# Substitutions in a helical minibinder against THEM4

A lysine flanked by hydrophobic side chains stood out on the β-sheet of the target, the acyl-coenzyme A thioesterase THEM4. Such a residue offers both a charged tip for pairing and a long aliphatic stem for packing.

Target sequence: MTENFRNISKVGFMKHNGGLEFRKISDTEFEFTTTIKEFHMNAGGVTHGGFVMSMLDSGMGTSAHQVIKGRAVTISLNTNFIGGSKVGDKIIGYAKIKKHTNTLIFMYGEIKCEDKLLATAEGIWKKI

Starting binder, 92 residues: QSDELEEALLAFMKLVDGNEKFLEKMTELADKILKSNSATFRRAILSILALGIEEYNSADEESAASILEEYLADMPGIVNYFEENGDFGISQ

The two are predicted to dock like this:
């Protein structure tokens, strides 16, 4: 059952970096989105890779929280940068839970702008 | 060679040394873990060990055994995941 997007960036780092909207697509699939602003740019005029990683960590971490019902911490997040985005682009993250145990979540993530792949990620979260 | 991973494995083994069942599990896990040449796998295991040692050191005595048991279960979970995806690697 697909939920509506909601703001998940109420405090802290991601709030100060433009925030994310988040929705559950299914028991194992999630989306998170934001629109790129000028403050997301690197010196070369494209979205900073650090923000892309922050978006992945926040969106995928929130996905892990939907499954674990508790606090989870990032153990590993490996990212490949494929393409860039610019001010005004709406970028959409997608997370897929590949496996979970009682305390571990293994997850794939990606970010796209329309049909253009911007980044991929693989990660591990642990319930604490 | 990863001196950091070997040191973390030895440190965790000392925490479980007083429990024969846990020590047996940890010895088997350490032997398998050290065979891997996958940098990504080895760093994930190092992260879990570091977190487990930190939580143990911060725990009261009543929680300590439960914490060790949980982390002993987590390491095979990570091994299995990397094996299933063909990313475990074997060091020769």
């Amino acid at each position: 059952m697909t939920e509506n997007f909601r703001n998940i960036s109420k405090v802290g780092f991601m709030k100060h970096n433009g925030g994310l909207e988040f929705r559950k697509i299914s028991d194992t699939e999630f989306e998170f989105t934001t629109t790129i602003k000028e403050f997301h740019m690197n010196a070369g005029g494209v979205t900073h890779g650090g923000f892309v990683m922050s978006m992945l960590d926040s969106g995928m971490g929130t996905s892990a929280h939907q499954v674990i019902k508790g606090r989870a911490v990032t153990i590993s997040l490996n990212t490949n940068f494929i393409g860039g985005s610019k001010v005004g682009d709406k970028i959409i993250g997608y997370a897929k839970i590949k496996k979970h145990t009682n305390t571990l979540i293994f997850m794939y993530g990606e970010i796209k702008c329309e049909d253009k792949l911007l980044a991929t990620a693989e990660g591990i979260w642990k319930k604490i | 060679q990863s001196d950091e991973l070997e040191e973390a494995l030895l440190a965790f083994m000392k925490l479980v040394d007083g429990n024969e069942k846990f020590l047996e599990k940890m010895t088997e896990l350490a032997d398998k873990i050290l065979k891997s040449n996958s940098a990504t796998f080895r760093r994930a295991i190092l992260s879990i060990l570091a977190l487990g040692i930190e939580e143990y050191n911060s725990a009261d005595e009543e929680s300590a055994a439960s914490i060790l048991e949980e982390y002993l279960a987590d390491m095979p979970g990570i091994v299995n995941y990397f094996e299933e995806n063909g990313d475990f690697g074997i060091s020769q």

All structures and outcomes here reflect a prediction model's reading of the interface, not laboratory measurement.

That lysine, K126, initially formed salt bridges with the binder's E70 and D74 and lay against its L51 and Y71. Binder I48 rested on target I75, binder I78 and Y81 covered target F106, and binder E84 paired with target K99. Each step made substitutions in the parent, the best design so far.

## N57K and G77D

In a word, the prediction was better. On binder helix 4, G77 had only grazed target F106, whereas D77 settled against target T101. K57, like the asparagine before it, made no lasting contact. Replacing glycine may have added packing and steadied the helix, although neither substitution was tested alone. Both were carried forward.

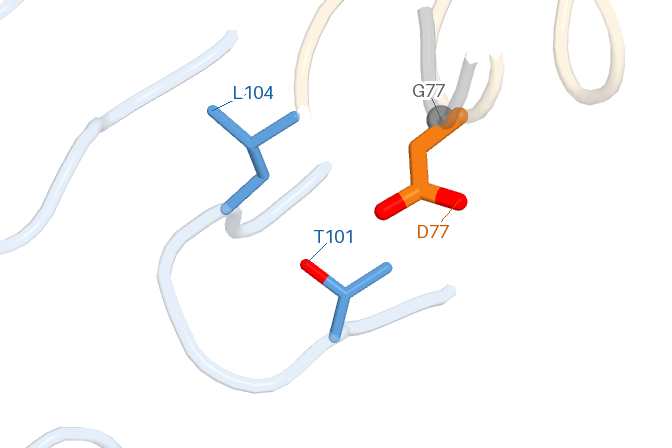
G77D beside target T101 and L104, with the old side chain gray, the new one orange and target residues blue. Only one of the repeated predictions is pictured each time, with dashes for its possible hydrogen bonds; only those that persist from model to model count as bonds in the text.

## T27K, T40P and L46A

The model indicated a stronger interface, and this variant became the parent. Binder positions 27 and 46 stayed clear of the target, and P40 brushed target N78 as threonine had. The contacts did not explain the gain.

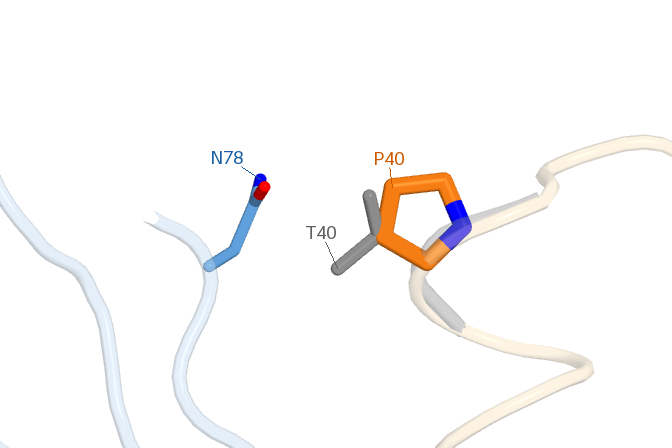
T40P beside target N78.

## I48V, E70Y and E84S

This variant was predicted to bind far worse than the parent. Y70 gave up the salt bridge to target K126 and hydrogen-bonded to target N102, while S84 lost the bridge to target K99. In a shifted pose, V48 met target L104 instead of I75 and K126. Removing the acids probably loosened the binder's hold on the lysines.

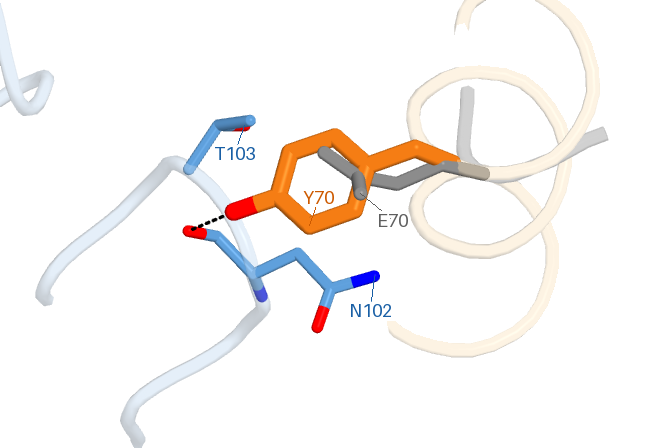
E70Y with target N102 and T103, the old binder laid onto the new pose.

## E20P and R42K

The computed verdict was far worse. Neither position steadily touched the target before or after, yet binder I48 and D74 stopped packing against target K126. Proline may have distorted helix 2 and disturbed the interface indirectly.

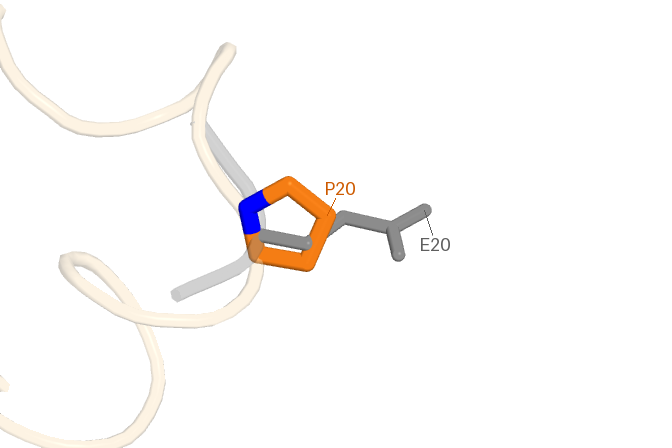
E20P, the old binder laid onto the new pose, with no target residue close enough to draw.

## I48L and E55Q

According to the model, this pair strengthened the interface, and both substitutions were kept. L48 only skimmed target I75 and K126, where isoleucine had packed, and Q55 grazed target I128 as glutamate had. These light contacts left the improvement unexplained.

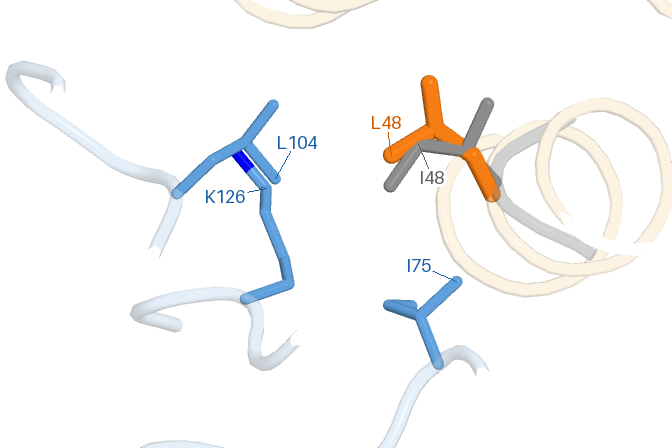
I48L among target I75, L104 and K126.

## R42K and D87I

The variant was a worse predicted binder than the parent. Neither position held a target contact in either design. An isoleucine in place of a loop aspartate may have suited the binder's own fold poorly.

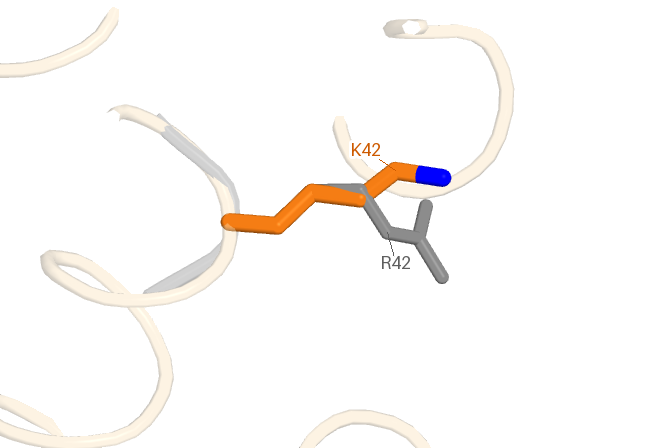
R42K, with no target residue near enough to draw.

## L48E, Q55F and N80Q

Put briefly, the prediction was far worse. The binder could not be placed reliably, so no new contacts could be read. In the parent, L48 lay near target I75, where a carboxylate would plausibly be costly to bury, though the other substitutions may have contributed.

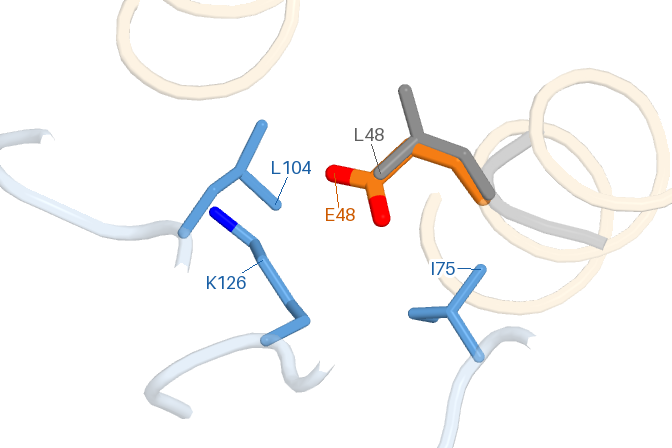
L48E with target I75, L104 and K126, the variant laid onto the parent's pose.

## Y71I and D87I

The modelled interface weakened. Binder Y71 had lain against target K126, which I71 scarcely reached, and position 87 again made no steady contact. A short, branched side chain probably covered the lysine's stem less well than a ring.

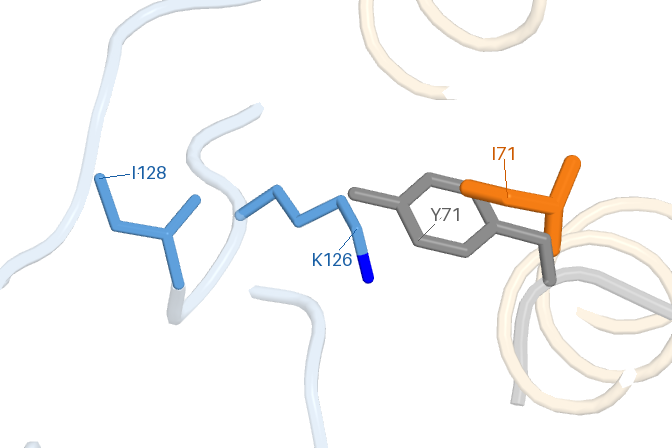
Y71I beside target K126 and I128.

## N19D and R43Q

This variant was expected to bind about as well as the parent, which was retained. Q43 reduced the arginine's hydrogen bond with target N78 to a glancing touch, while binder position 19 remained uninvolved. That bond therefore appeared dispensable.

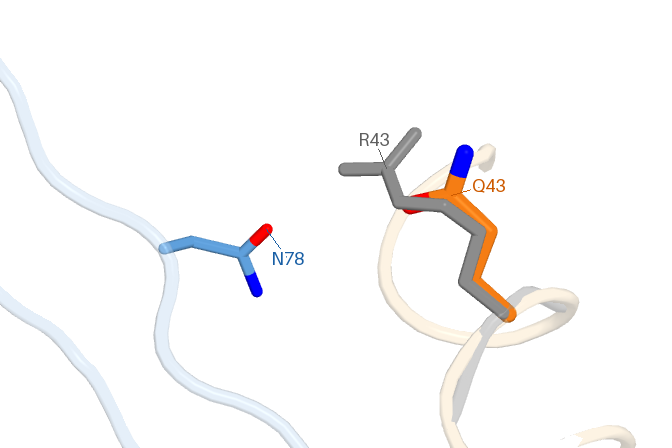
R43Q beside target N78.

## Y71D and I78H

Far worse summed up this prediction, which yielded no dependable arrangement of the complex. The parent's Y71 had covered target K126, and its I78 had rested on target L104 and F106. More polar replacements likely undermined both patches of packing.

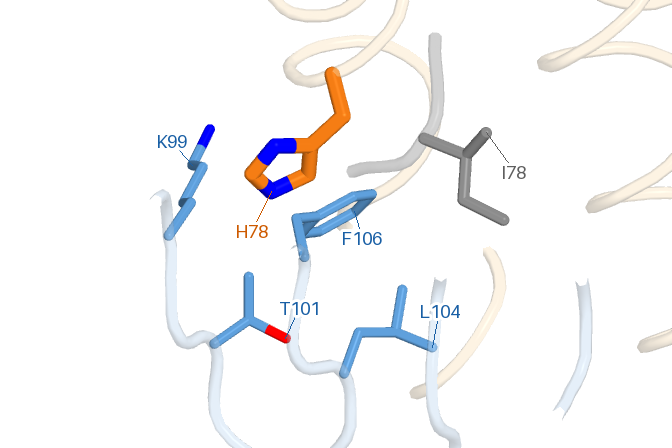
I78H with target K99, T101, L104 and F106, the variant laid onto the parent's pose.

## Q55M and N80Q

The model reported a much weaker interface. M55 lost glutamine's faint contact with target I128. Q80 began to brush target K99, while binder E84 lost its salt bridge to that lysine. This loss may have outweighed new packing between binder F88 and target I124.

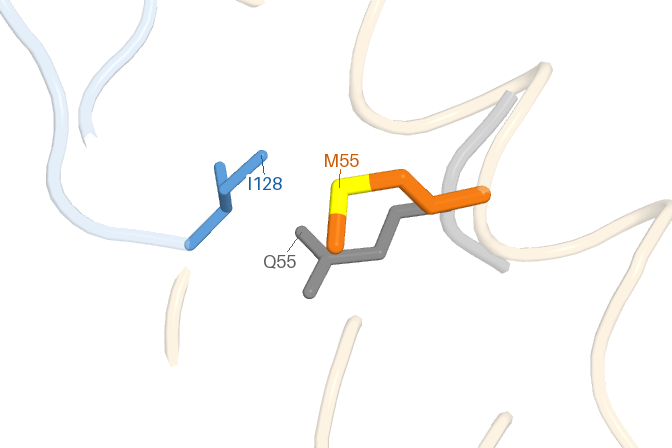
Q55M beside target I128.

## L51V and Y71F

Compared with the parent, this was a far poorer predicted binder. Binder L51 had spanned target V73, I75 and K126, but valine reached only the lysine. F71 lost tyrosine's contact with that same lysine. Though both substitutions were conservative, leucine's reach, tyrosine's hydroxyl or both seemed to matter.

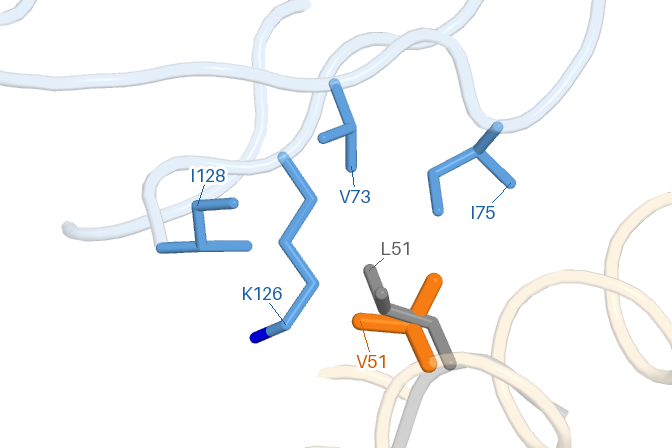
L51V among target V73, I75, K126 and I128.

## E70L and Y81W

In a word, the computed result was worse. L70 could not form glutamate's salt bridge with target K126. W81 preserved the packing against target K98, K99 and F106 but lost the hydrogen bond to K98. Binder D87 also approached target E122, possibly adding repulsion to these polar losses.

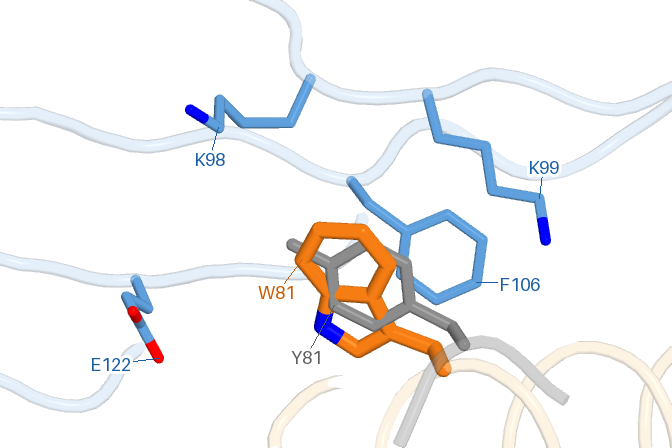
Y81W among target K98, K99, F106 and E122.

## E70D and I78L

The model judged the interface weakened. D70 kept its charge but hardly reached target K126, presumably because aspartate is shorter. L78 retained target F106 while trading L104 for I124, and binder Y81 no longer packed against target K98. Closer contact between binder Q55 and target I128 did not compensate.

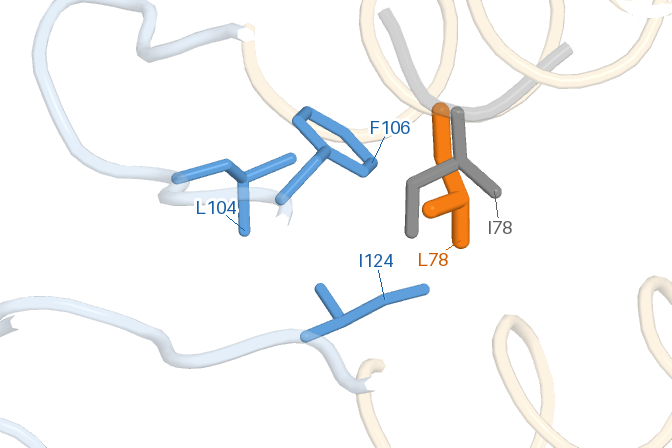
I78L among target L104, F106 and I124.

## E70K and I78E

Predicted binding fell far below the parent's, and no trustworthy pose emerged. In the parent's geometry, K70 would face the like charge of target K126, and E78 would press a carboxylate onto target L104 and F106. Either mismatch could have been responsible.

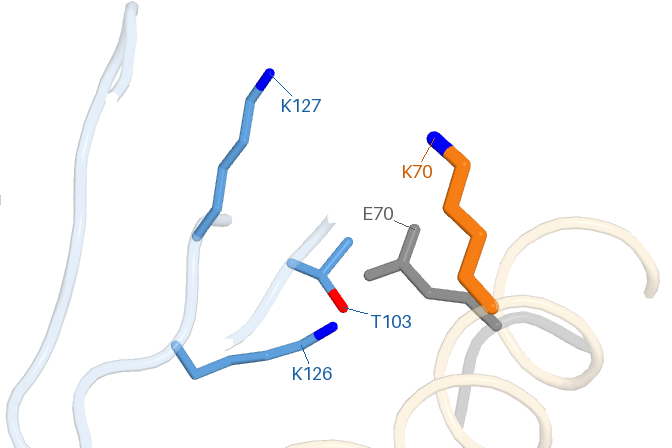
E70K with target T103, K126 and K127, the variant laid onto the parent's pose.

## A44P, Q55E and D77E

The prediction, in short, was far worse. P44 packed more closely than alanine against target S76 and I124, and E55 still grazed target I128. E77 kept target T101 and gained a salt bridge to target K99, but binder E84 lost its own, and binder R43 lost its bond to target N78. The new bridge apparently just replaced another, while proline may have strained helix 3.

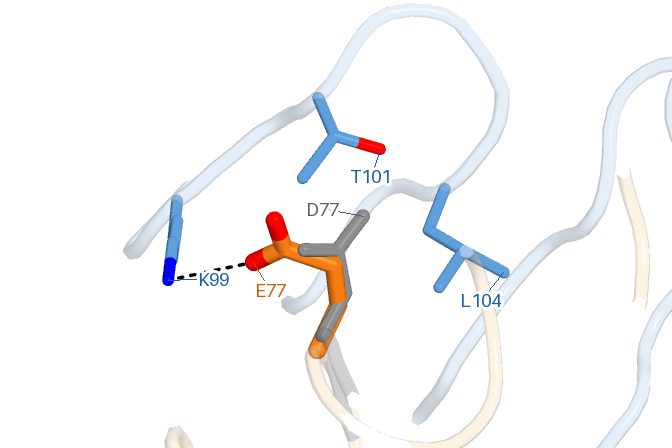
D77E beside target K99, T101 and L104.

## E7K, G18S and Y71I

In the model, these substitutions weakened the interface. Binder positions 7 and 18 had no steady target partner before or after. I71 again made only slight contact with target K126, making the lost ring the likeliest cause.

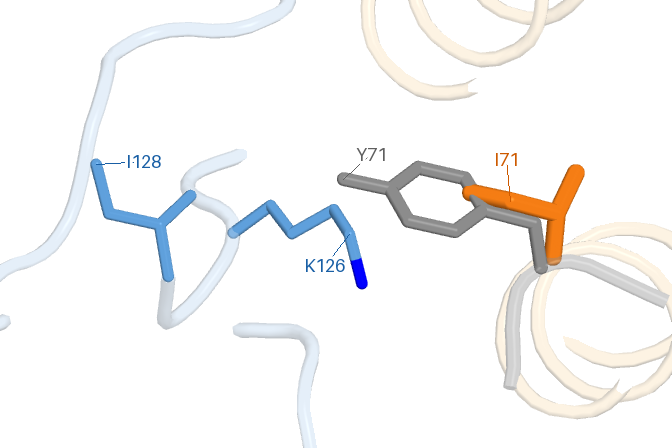
Y71I with target K126 and I128.

## L15Y and Y81E

The variant was expected to bind less well than the parent. E81 formed salt bridges with target K98 and K99 and still touched F106, but no longer packed against K98. Binder S47 lost its hydrogen bond to the backbone of target I75. Charge pairing seemingly could not replace the ring, although Y15, away from the interface, may have affected the fold.

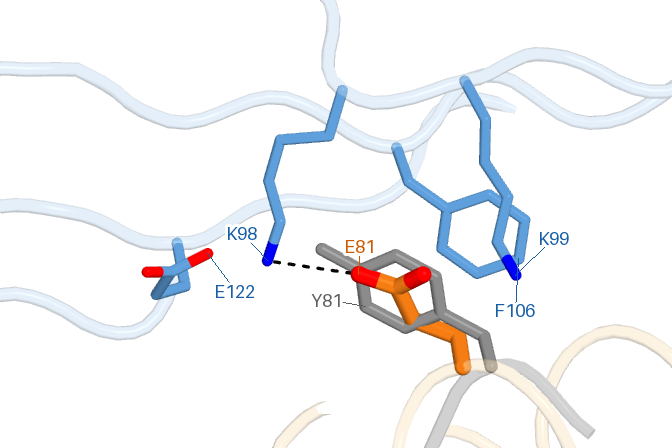
Y81E among target K98, K99, F106 and E122.

## F22A, Y71I and N80D

One word covered the prediction: worse. I71 lost steady contact with target K126, and D80 merely brushed target K99. Binder position 22 stayed off the target, but shrinking it may have left a cavity between the helices.

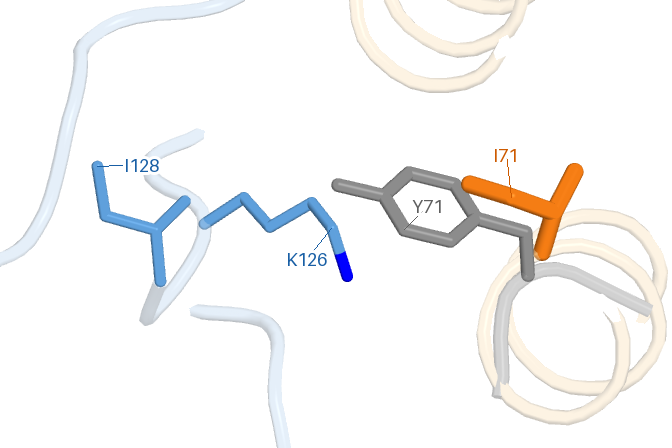
Y71I near target K126 and I128.

## The resulting design

The best design arose at the I48L and E55Q step and also carried T27K, T40P, L46A, N57K and G77D. Its interface was modelled with confidence, and it was predicted to be far better than the start.

Final sequence: QSDELEEALLAFMKLVDGNEKFLEKMKELADKILKSNSAPFRRAIASLLALGIEQYKSADEESAASILEEYLADMPDIVNYFEENGDFGISQ

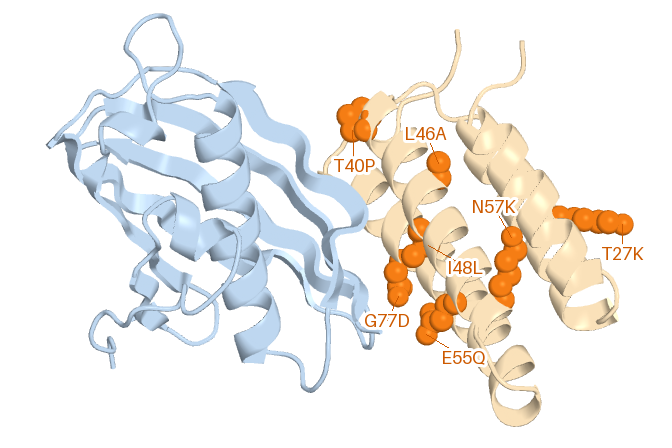
The final complex, with the target pale blue, the binder pale orange and side chains that differ from the start as orange spheres.

## What the predictions favored

The predictions favored a binder that surrounded target K126 with both charge and packing. Binder E70 and D74 supplied the salt bridges, while L51 and Y71 lay against the side chain. Every variant that replaced E70 or Y71 fared worse, even with aspartate or phenylalanine respectively, although each carried other substitutions too.

Further along helix 4, the favored binder set D77 against target T101 and a hydrophobic I78 on target L104 and F106. Its Y81 combined aromatic packing with a hydrogen bond to target K98, and its E84 paired with target K99. On helix 3, it used a small polar S47 to bond with the backbone of target I75, and a leucine at 51 long enough to reach target V73 and I75. Binder R43 appeared replaceable.

The predictions disfavored variants that put polar or charged residues at binder positions 48 or 78, shortened 51 or 71, replaced Y81, removed the acids facing the target's lysines, or introduced proline at 20 or 44. New contacts generally failed to pay when they came at the expense of this mix of lysine pairing and hydrophobic packing.